The target is a DUF736 domain-containing protein from Alphaproteobacteria.

Target sequence (possibly a single domain): MTTLGTFIREADSYTGEFESLTFTPGPARIVPLAARSHANAPNYRVYRGTAEVGAAWDKTTRDGRAYLTVQLDDPTFPRAIECRLVEAGDRFQLIWSRDR

Starting nanobody, numbered sequentially along the chain: QVQLQESGGGLVQAGGSLRLSCAASGHTSNILDRGWFRQAPGKEREFVGAIIWSDGSTSYADSVKDRFTISRDNAKNTVYLEMNNLKPEDTAVYYCAALGFEFDDDGDLELYQYWGQGTQVTVSS

The two are predicted to dock like this:
């Protein structure tokens, strides 16, 4: 398991930094989309600085805890990265695992 | 499964200090945070504080801020709660806690809250 960043909740958004060796460090935001959602439409857009780098979806664990599924993609990635934003303590951690 | 074992509870006078320990064993590679909750008689269990496992940052309930400190010893897989300037309202059973995760076969996240057995802290006035 690798933590790719740490975020705080600010109103409807998540604000933080990417912290992984695989990403250039920089400010990160996960910003809600105002548009009406369809079943597969994302609920959030993900930014690094001014660049859109991904999307996120509201999810719920079997016992009712909310989290986000986050997809990150960039021309420098060999494949899009699927990760999760999970509340731990008073922060949110963006976690990823290669051996899922 | 993660197993948590608290130690260090007891009777202490108001204004005194006490240090609780929580050793973890079992499958601990998928732990997001560790921390402490407490439950006074006739009340619901309440959050005391936590340490984020990835970066070691800590957070605390307002009622214990500036008096309690959480630290860890990664080699012993142990989390500590150092309680200072104790007050009678701190009297409770203190529970060590850990938040773990797994991915199911569809890639969906599951979260698991683990609890220790609890240790009594009594603060006399």
């Amino acid at each position: 398991m690798t933590t790719l960043g740490t975020f705080i909740r600010e109103a409807d958004s998540y604000t933080g930094e990417f912290e992984s060796l695989t990403f250039t460090p920089g400010p990160a935001r996960i910003v809600p989309l105002a548009a009406r959602s369809h079943a597969n439409a994302p609920n959030y857009r993900v930014y690094r600085g001014t660049a859109e780098v991904g999307a996120a979806w509201d999810k719920t664990t079997r016992d009712g805890r909310a989290y986000l599924t986050v997809q990150l993609d960039d021309p420098t990635f060999p494949r899009a990265i699927e990760c999760r934003l999970v509340e731990a303590g008073d922060r949110f951690q963006l976690i990823w695992s290669r051996d899922r | 499964q993660v197993q948590l074992q608290e130690s260090g509870g007891g009777l202490v006078q108001a204004g005194g200090s006490l240090r609780l320990s929580c050793a973890a064993s079992g499958h601990t590679s998928n732990i997001l945070d560790r921390g402490w909750f407490r439950q006074a008689p006739g009340k619901e269990r309440e959050f005391v504080g936590a340490i984020i496992w990835s970066d070691g940052s800590t957070s605390y309930a307002d009622s214990v801020k500036d008096r309690f400190t959480i630290s860890r010893d990664n080699a012993k897989n142990t989390v500590y709660l150092e309680m200072n300037n104790l007050k009678p309202e701190d009297t409770a059973v203190y529970y060590c806690a850990a938040l773990g995760f797994e991915f199911d076969d569809d890639g969906d996240l599951e979260l698991y809250q683990y609890w220790g057995q609890g240790t009594q802290v009594t603060v006399s006035s």

All structures and binding effects described here are computed, not measured.

## Step 1: Position 113

What happens with Q to D at position 113 of the binder? This CDR3 glutamine has no steady contact with the target.

Prediction: The mutation is expected to enhance affinity, and the variant becomes the current lead. D113 forms a salt bridge with the target's R65, and the backbone of nearby binder residue L111 gains a hydrogen bond to the same arginine. The new charge pair probably helps anchor CDR3.

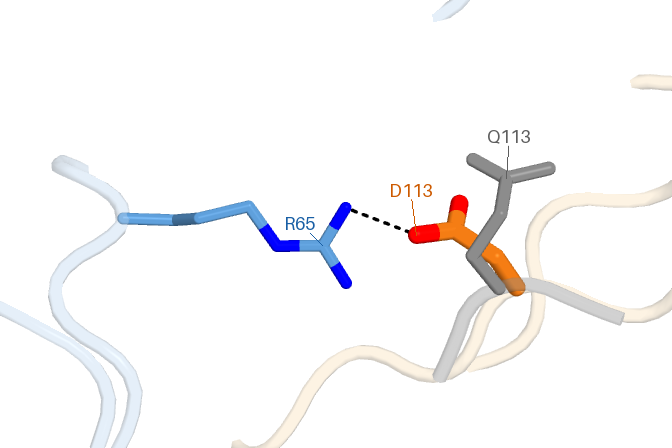
Q to D at position 113 beside R65, with the old side chain gray, the new one orange and the target blue. The close-ups each come from a single predicted structure, whose polar contacts are dashed; the discussion ignores those that don't recur across predictions.

## Step 2: Positions 33 and 52

How does the binder respond to D to W at position 33 (CDR1) and I to W at position 52 (CDR2)? D33 touches the target's A88 and hydrogen-bonds to its G89 backbone, while I52 rests on A88 and Q93.

Prediction: Predicted affinity rises, so both mutations carry forward. W33 still touches A88, though the G89 bond is gone. W52 spreads across the target's A88 to R91 and hydrogen-bonds to the A88 backbone. Broad rings plausibly suit this turn, where alanine and glycine leave the backbone exposed.

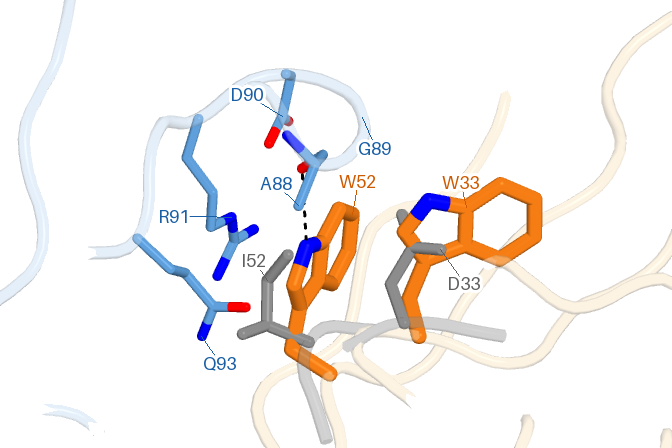
Tryptophan at positions 33 and 52, with the target's A88 to R91 and Q93.

## Step 3: Position 101

What does F to L at position 101 do? The CDR3 phenylalanine lies against the target's M1 and I95.

Prediction: The mutation is predicted to be tolerated, with no clear gain, and the current lead keeps F101. Leucine reaches the same hydrophobic residues, suggesting that an aromatic ring is optional here.

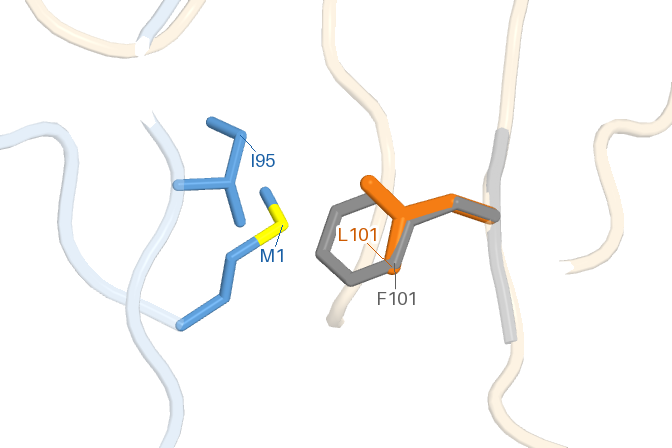
F to L at position 101, near the target's M1 and I95.

## Step 4: Positions 32, 101, 109 and 112

What if L to V at position 32, F to L at 101, L to Y at 109 and Y to T at 112 come together? On the target, L32 touches V86, A88 and I95, and F101 touches M1 and I95. L109 contacts Y67 and V86, with a backbone hydrogen bond to Y67, while Y112 grazes R65.

Prediction: The calculation favors this set, which becomes the current lead. The binder shifts: V32 sits on the target's M1 and I95, Y109 makes a backbone hydrogen bond to R84, and framework residue F47 meets A88 and G89. L101 and T112 make little or no contact. The new pose may fit better overall, but no single mutation can be credited.

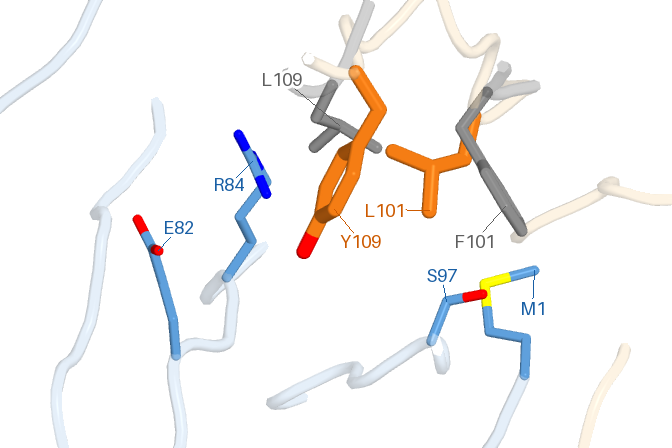
L to Y at position 109 and F to L at 101 near the target's M1, E82, R84 and S97, with the old binder overlaid on the new pose.

## Step 5: Positions 55, 107, 109 and 111

How do D to P at position 55, G to R at 107, Y to G at 109 and L to F at 111 fare? D55 hydrogen-bonds to the target's Q93, G107 has no steady partner, and Y109 bonds to R84 through the backbone. L111 nestles against the target's Y67, R84 and V86.

Prediction: The combination is predicted to weaken binding and is dropped. G109 keeps the backbone bond and F111 touches a wider area, but P55 loses the Q93 bond and R107 only brushes the target's similarly charged R100. The lost bond or a more flexible CDR3 could contribute.

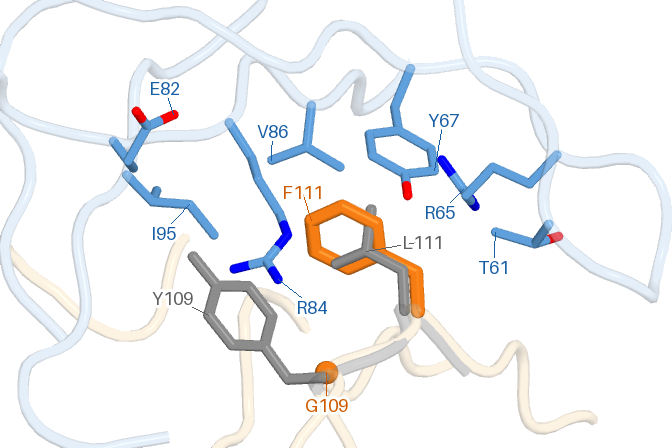
L to F at position 111 and Y to G at 109, with target residues including Y67, R84 and V86.

## Step 6: Positions 52, 59, 107 and 109

What follows from W to L at position 52, S to D at 59, G to Y at 107 and Y to W at 109? W52 now covers the target's V86 to A88 and R91 to Q93, and S59 touches R91. G107 lacks a steady contact, and Y109 has its backbone bond to R84.

Prediction: Predicted affinity falls sharply, and the current lead stays. The variant cannot be placed reliably on the target, so the cause is uncertain. Losing the broad W52 ring and crowding CDR3 are both candidates.

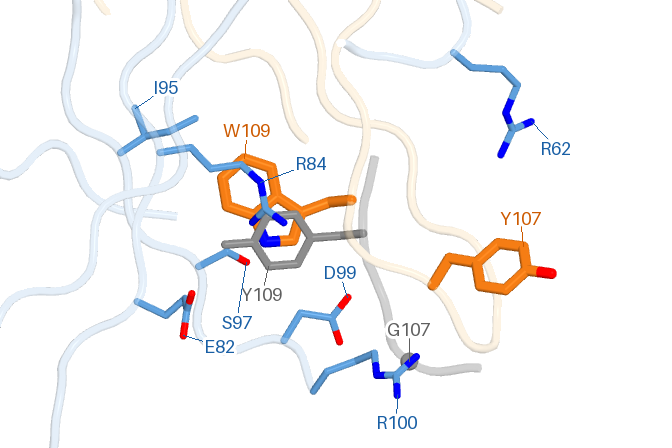
Y to W at position 109 and G to Y at 107, with target residues including R84, S97 and R100.

## Step 7: Positions 99 and 111

What is the effect of L to R at position 99 with L to I at 111? Both sit in CDR3, with L99 against the target's R65 and V86, and L111 against Y67, R84 and V86.

Prediction: The pair is strongly disfavored by the calculation and is not kept. No dependable pose emerges. Arginine may be repelled by the target's R65, and isoleucine, which branches closer to the backbone, may fit poorly.

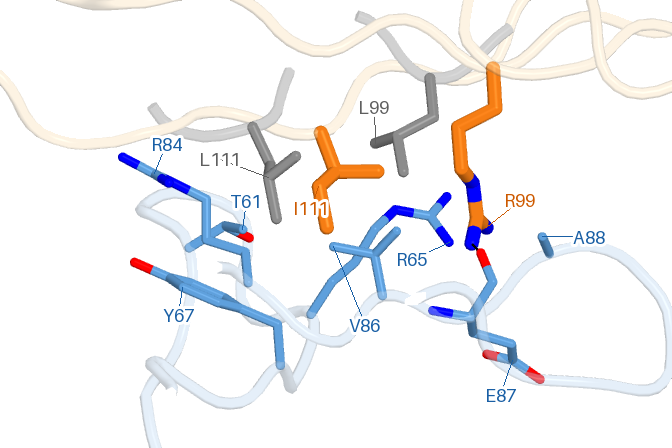
L to R at position 99 and L to I at 111, with target residues including R65, Y67 and V86.

## Step 8: Positions 52, 54, 109 and 113

Where do W to I at position 52, S to D at 54, Y to L at 109 and D to N at 113 take the design? W52 spans the target strands around A88 and Q93. S54 hydrogen-bonds to the target's T3, Y109 bonds to R84, and D113 pairs with R65.

Prediction: These mutations are expected to reduce affinity greatly, leaving the current lead in place. The binder moves, with I52 reaching only the target's T3 and Q93 and L109 resting on Y67. N113 has a hydrogen bond in place of the salt bridge. D54 bonds to T3, apparently without making up for the lost packing and charge pairing.

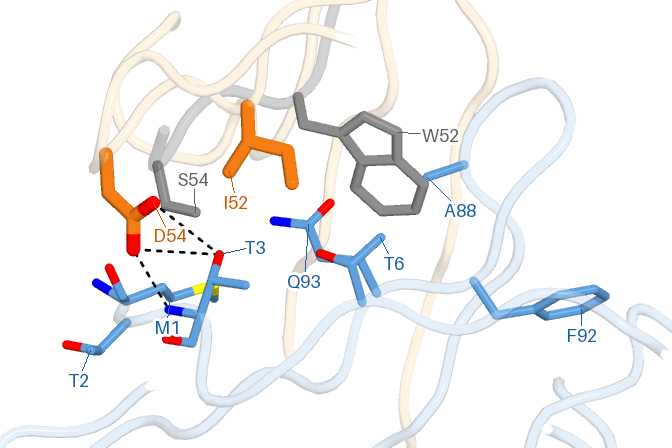
W to I at position 52 and S to D at 54, with target residues including T3, A88 and Q93.

## Step 9: Position 30

Does N to T at position 30 matter? This CDR1 asparagine only skims the target's M1.

Prediction: Predicted affinity is essentially unchanged, and N30 stays. Threonine settles against M1, but this small hydrophobic contact seems to add little.

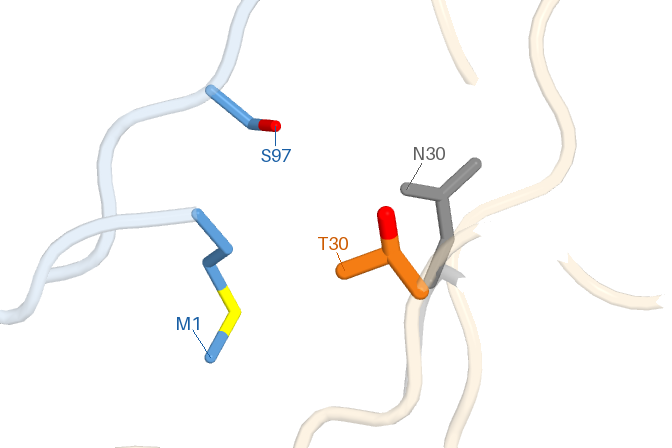
N to T at position 30, near the target's M1 and S97.

## Step 10: Positions 57 and 103

What comes of S to R at position 57 (CDR2) and F to E at 103 (CDR3)? S57 hydrogen-bonds to the target's Q93, and F103 lightly touches its D99.

Prediction: The pair is predicted to strengthen binding and joins the current lead. R57 lies on the target's T6 and forms a salt bridge with E19, while E103 has no steady contact. The salt bridge is the most visible explanation, though neither mutation is tested alone.

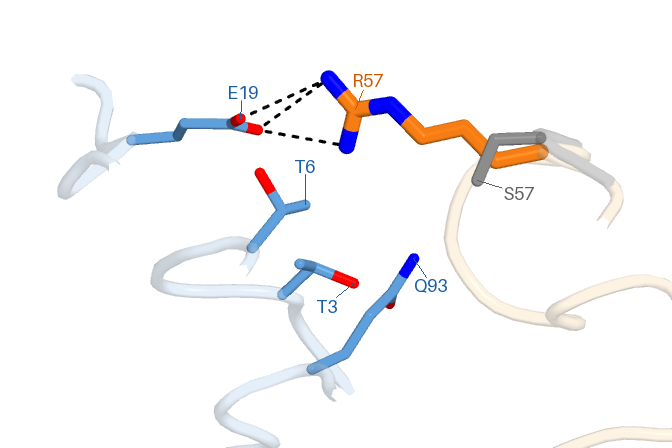
S to R at position 57, with the target's T3, T6, E19 and Q93.

## Step 11: Position 111

What does L to F at position 111 do by itself? The leucine still sits against the target's Y67, R84 and V86.

Prediction: The mutation is predicted to be highly damaging, so L111 remains. F111 keeps those neighbors and adds the target's T61, but the binder loses its Y109 bond to R84 and its R57 contact with T6. The larger ring may disturb how the binder sits, which could also have contributed in step 5.

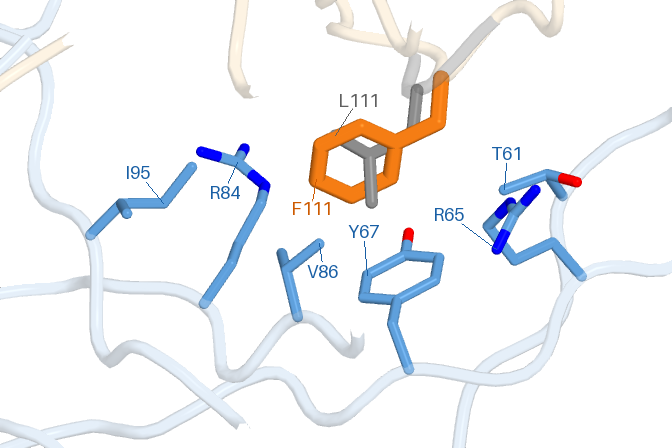
L to F at position 111, with target residues including T61, Y67, R84 and V86.

## Step 12: Positions 33 and 52

What if the starting residues return, with W to D at position 33 and W to I at 52? W33 touches the target's A88 and hydrogen-bonds to its E87 backbone, while W52 covers V86 to A88, F92 and Q93.

Prediction: The calculation strongly disfavors the reversal, and both tryptophans stay. No convincing complex forms. Since the starting design does dock with D33 and I52, the later pose seems to depend on one or both rings.

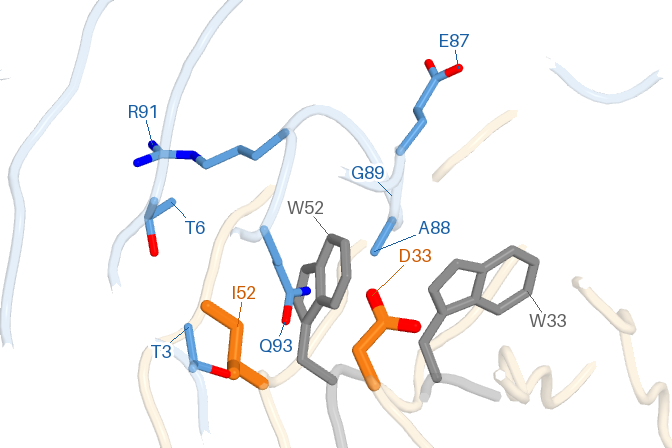
W to D at position 33 and W to I at 52, with target residues including E87, A88 and Q93.

## Step 13: Positions 99 and 111

How does L to R at position 99 fare alongside L to M at 111? L99 leans on the target's R65, and L111 on Y67, R84 and V86.

Prediction: Predicted affinity falls steeply, no clear pose is found, and the current lead is retained. R99 is shared with step 7, which makes charge repulsion a suspect, but position 111 changes in both steps too.

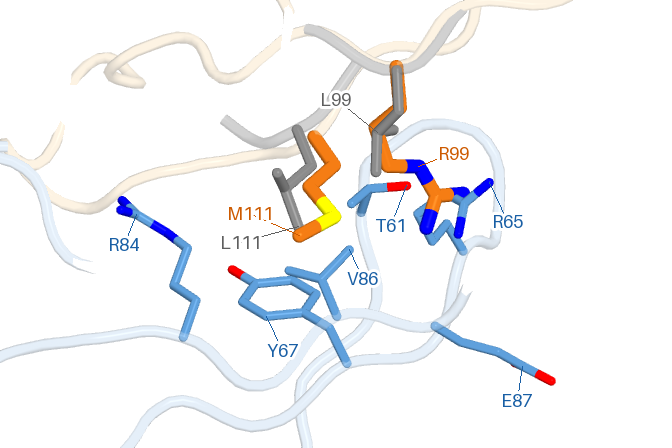
L to R at position 99 and L to M at 111, overlaid on the earlier pose with target residues including R65, Y67 and V86.

## Step 14: Positions 52, 100, 101 and 113

What about W to I at position 52, G to S at 100, L to F at 101 and D to N at 113? W52 covers the target's A88 region and G100 has no steady contact. L101 now touches the target's M1, R84 and R100, and D113 pairs with R65.

Prediction: The set is predicted to weaken binding severely and is discarded. With no trustworthy pose, the reason remains open, although this variant gives up both the W52 ring and the D113 charge, as in step 8.

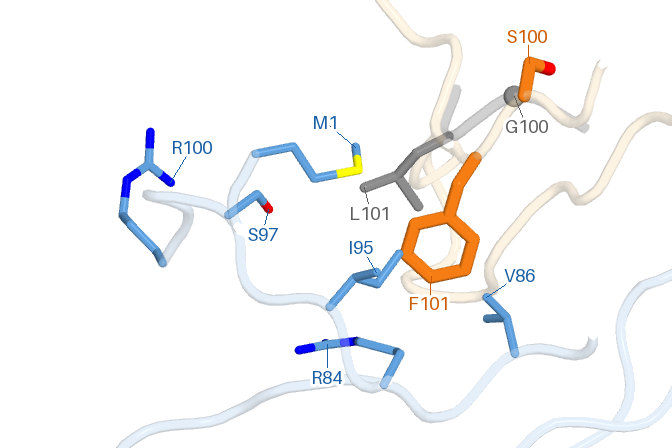
G to S at position 100 and L to F at 101, with target residues including M1, R84 and R100.

## Step 15: Positions 54 and 113

How do S to I at position 54 and D to K at 113 play out? S54 hydrogen-bonds to the target's T3, and D113 makes the salt bridge to R65.

Prediction: A large drop in affinity is expected, so neither is kept. The binding mode is unresolved, but isoleucine lacks serine's hydroxyl, and lysine would bring a positive charge toward the target's arginine.

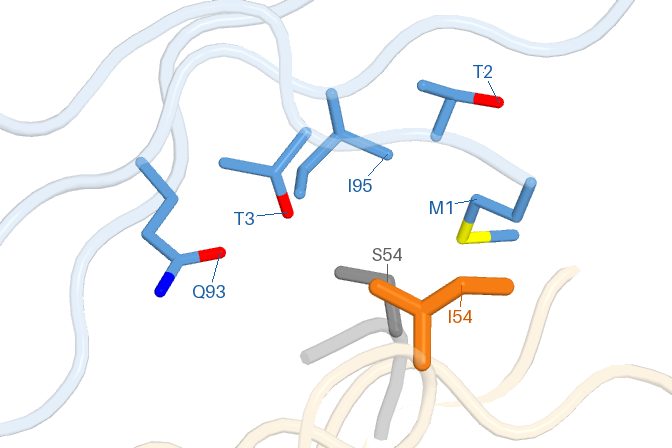
S to I at position 54, overlaid on the earlier pose with target residues including T2, T3 and Q93.

## Step 16: Positions 52, 54, 111 and 113

What results from W to S at position 52, S to L at 54, L to W at 111 and D to I at 113? On the target, W52 covers the A88 region, S54 bonds to T3, L111 sits by Y67, R84 and V86, and D113 pairs with R65.

Prediction: The combination is predicted to be very damaging, and the current lead stands. No reliable pose is available to explain why, but a broad ring, a hydroxyl and a charge all disappear while position 111 grows bulkier.

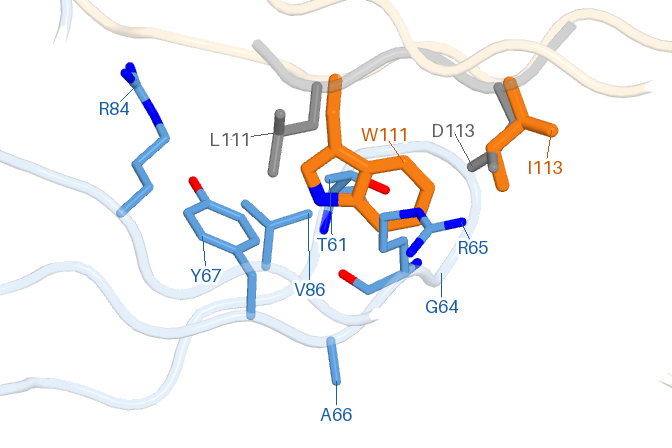
L to W at position 111 and D to I at 113, overlaid on the earlier pose with target residues including R65, Y67 and V86.

## What the predictions favor

The best design comes from step 10 and carries the mutations of steps 1, 2, 4 and 10. It has a confidently modelled interface and is predicted to bind far better than the starting nanobody.

Final sequence: QVQLQESGGGLVQAGGSLRLSCAASGHTSNIVWRGWFRQAPGKEREFVGAIWWSDGRTSYADSVKDRFTISRDNAKNTVYLEMNNLKPEDTAVYYCAALGLEEDDDGDYELTDYWGQGTQVTVSS

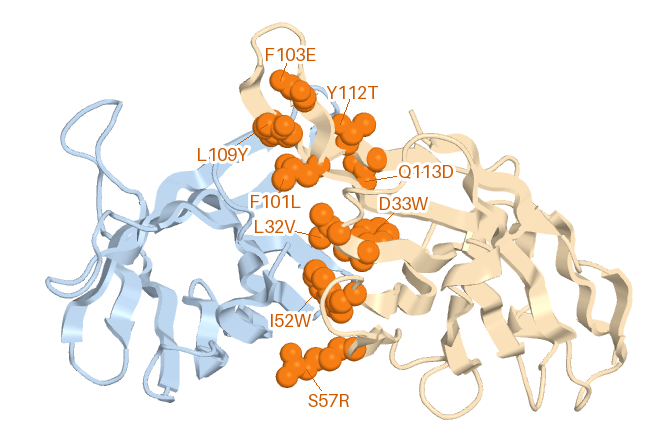
The final complex, with the target pale blue, the binder pale orange and side chains that differ from the start as orange spheres.

The predictions favor broad aromatic coverage of the target's V86 to Q93 stretch, supplied by the binder's W33 and W52 with support from F47. Every variant that shrinks W52 fares much worse, though each carries other mutations. Against the target's Y67, R84 and V86, binder position 111 prefers leucine to phenylalanine, and no variant with another replacement helps. Modest hydrophobic side chains at 32 and 101 cover the target's M1.

Around this core, the calculations favor complementary charges: aspartate at binder position 113 for the target's R65 and, less certainly, arginine at 57 for E19. Small polar residues at 54 and 55 hydrogen-bond to the target's T3 and Q93, and Y109 makes a backbone bond to R84.

The changes to avoid, on these predictions, are a smaller residue at 52, extra bulk at 111, loss of the negative charge at 113, and probably a positive charge at 99 or 113, facing the target's R65.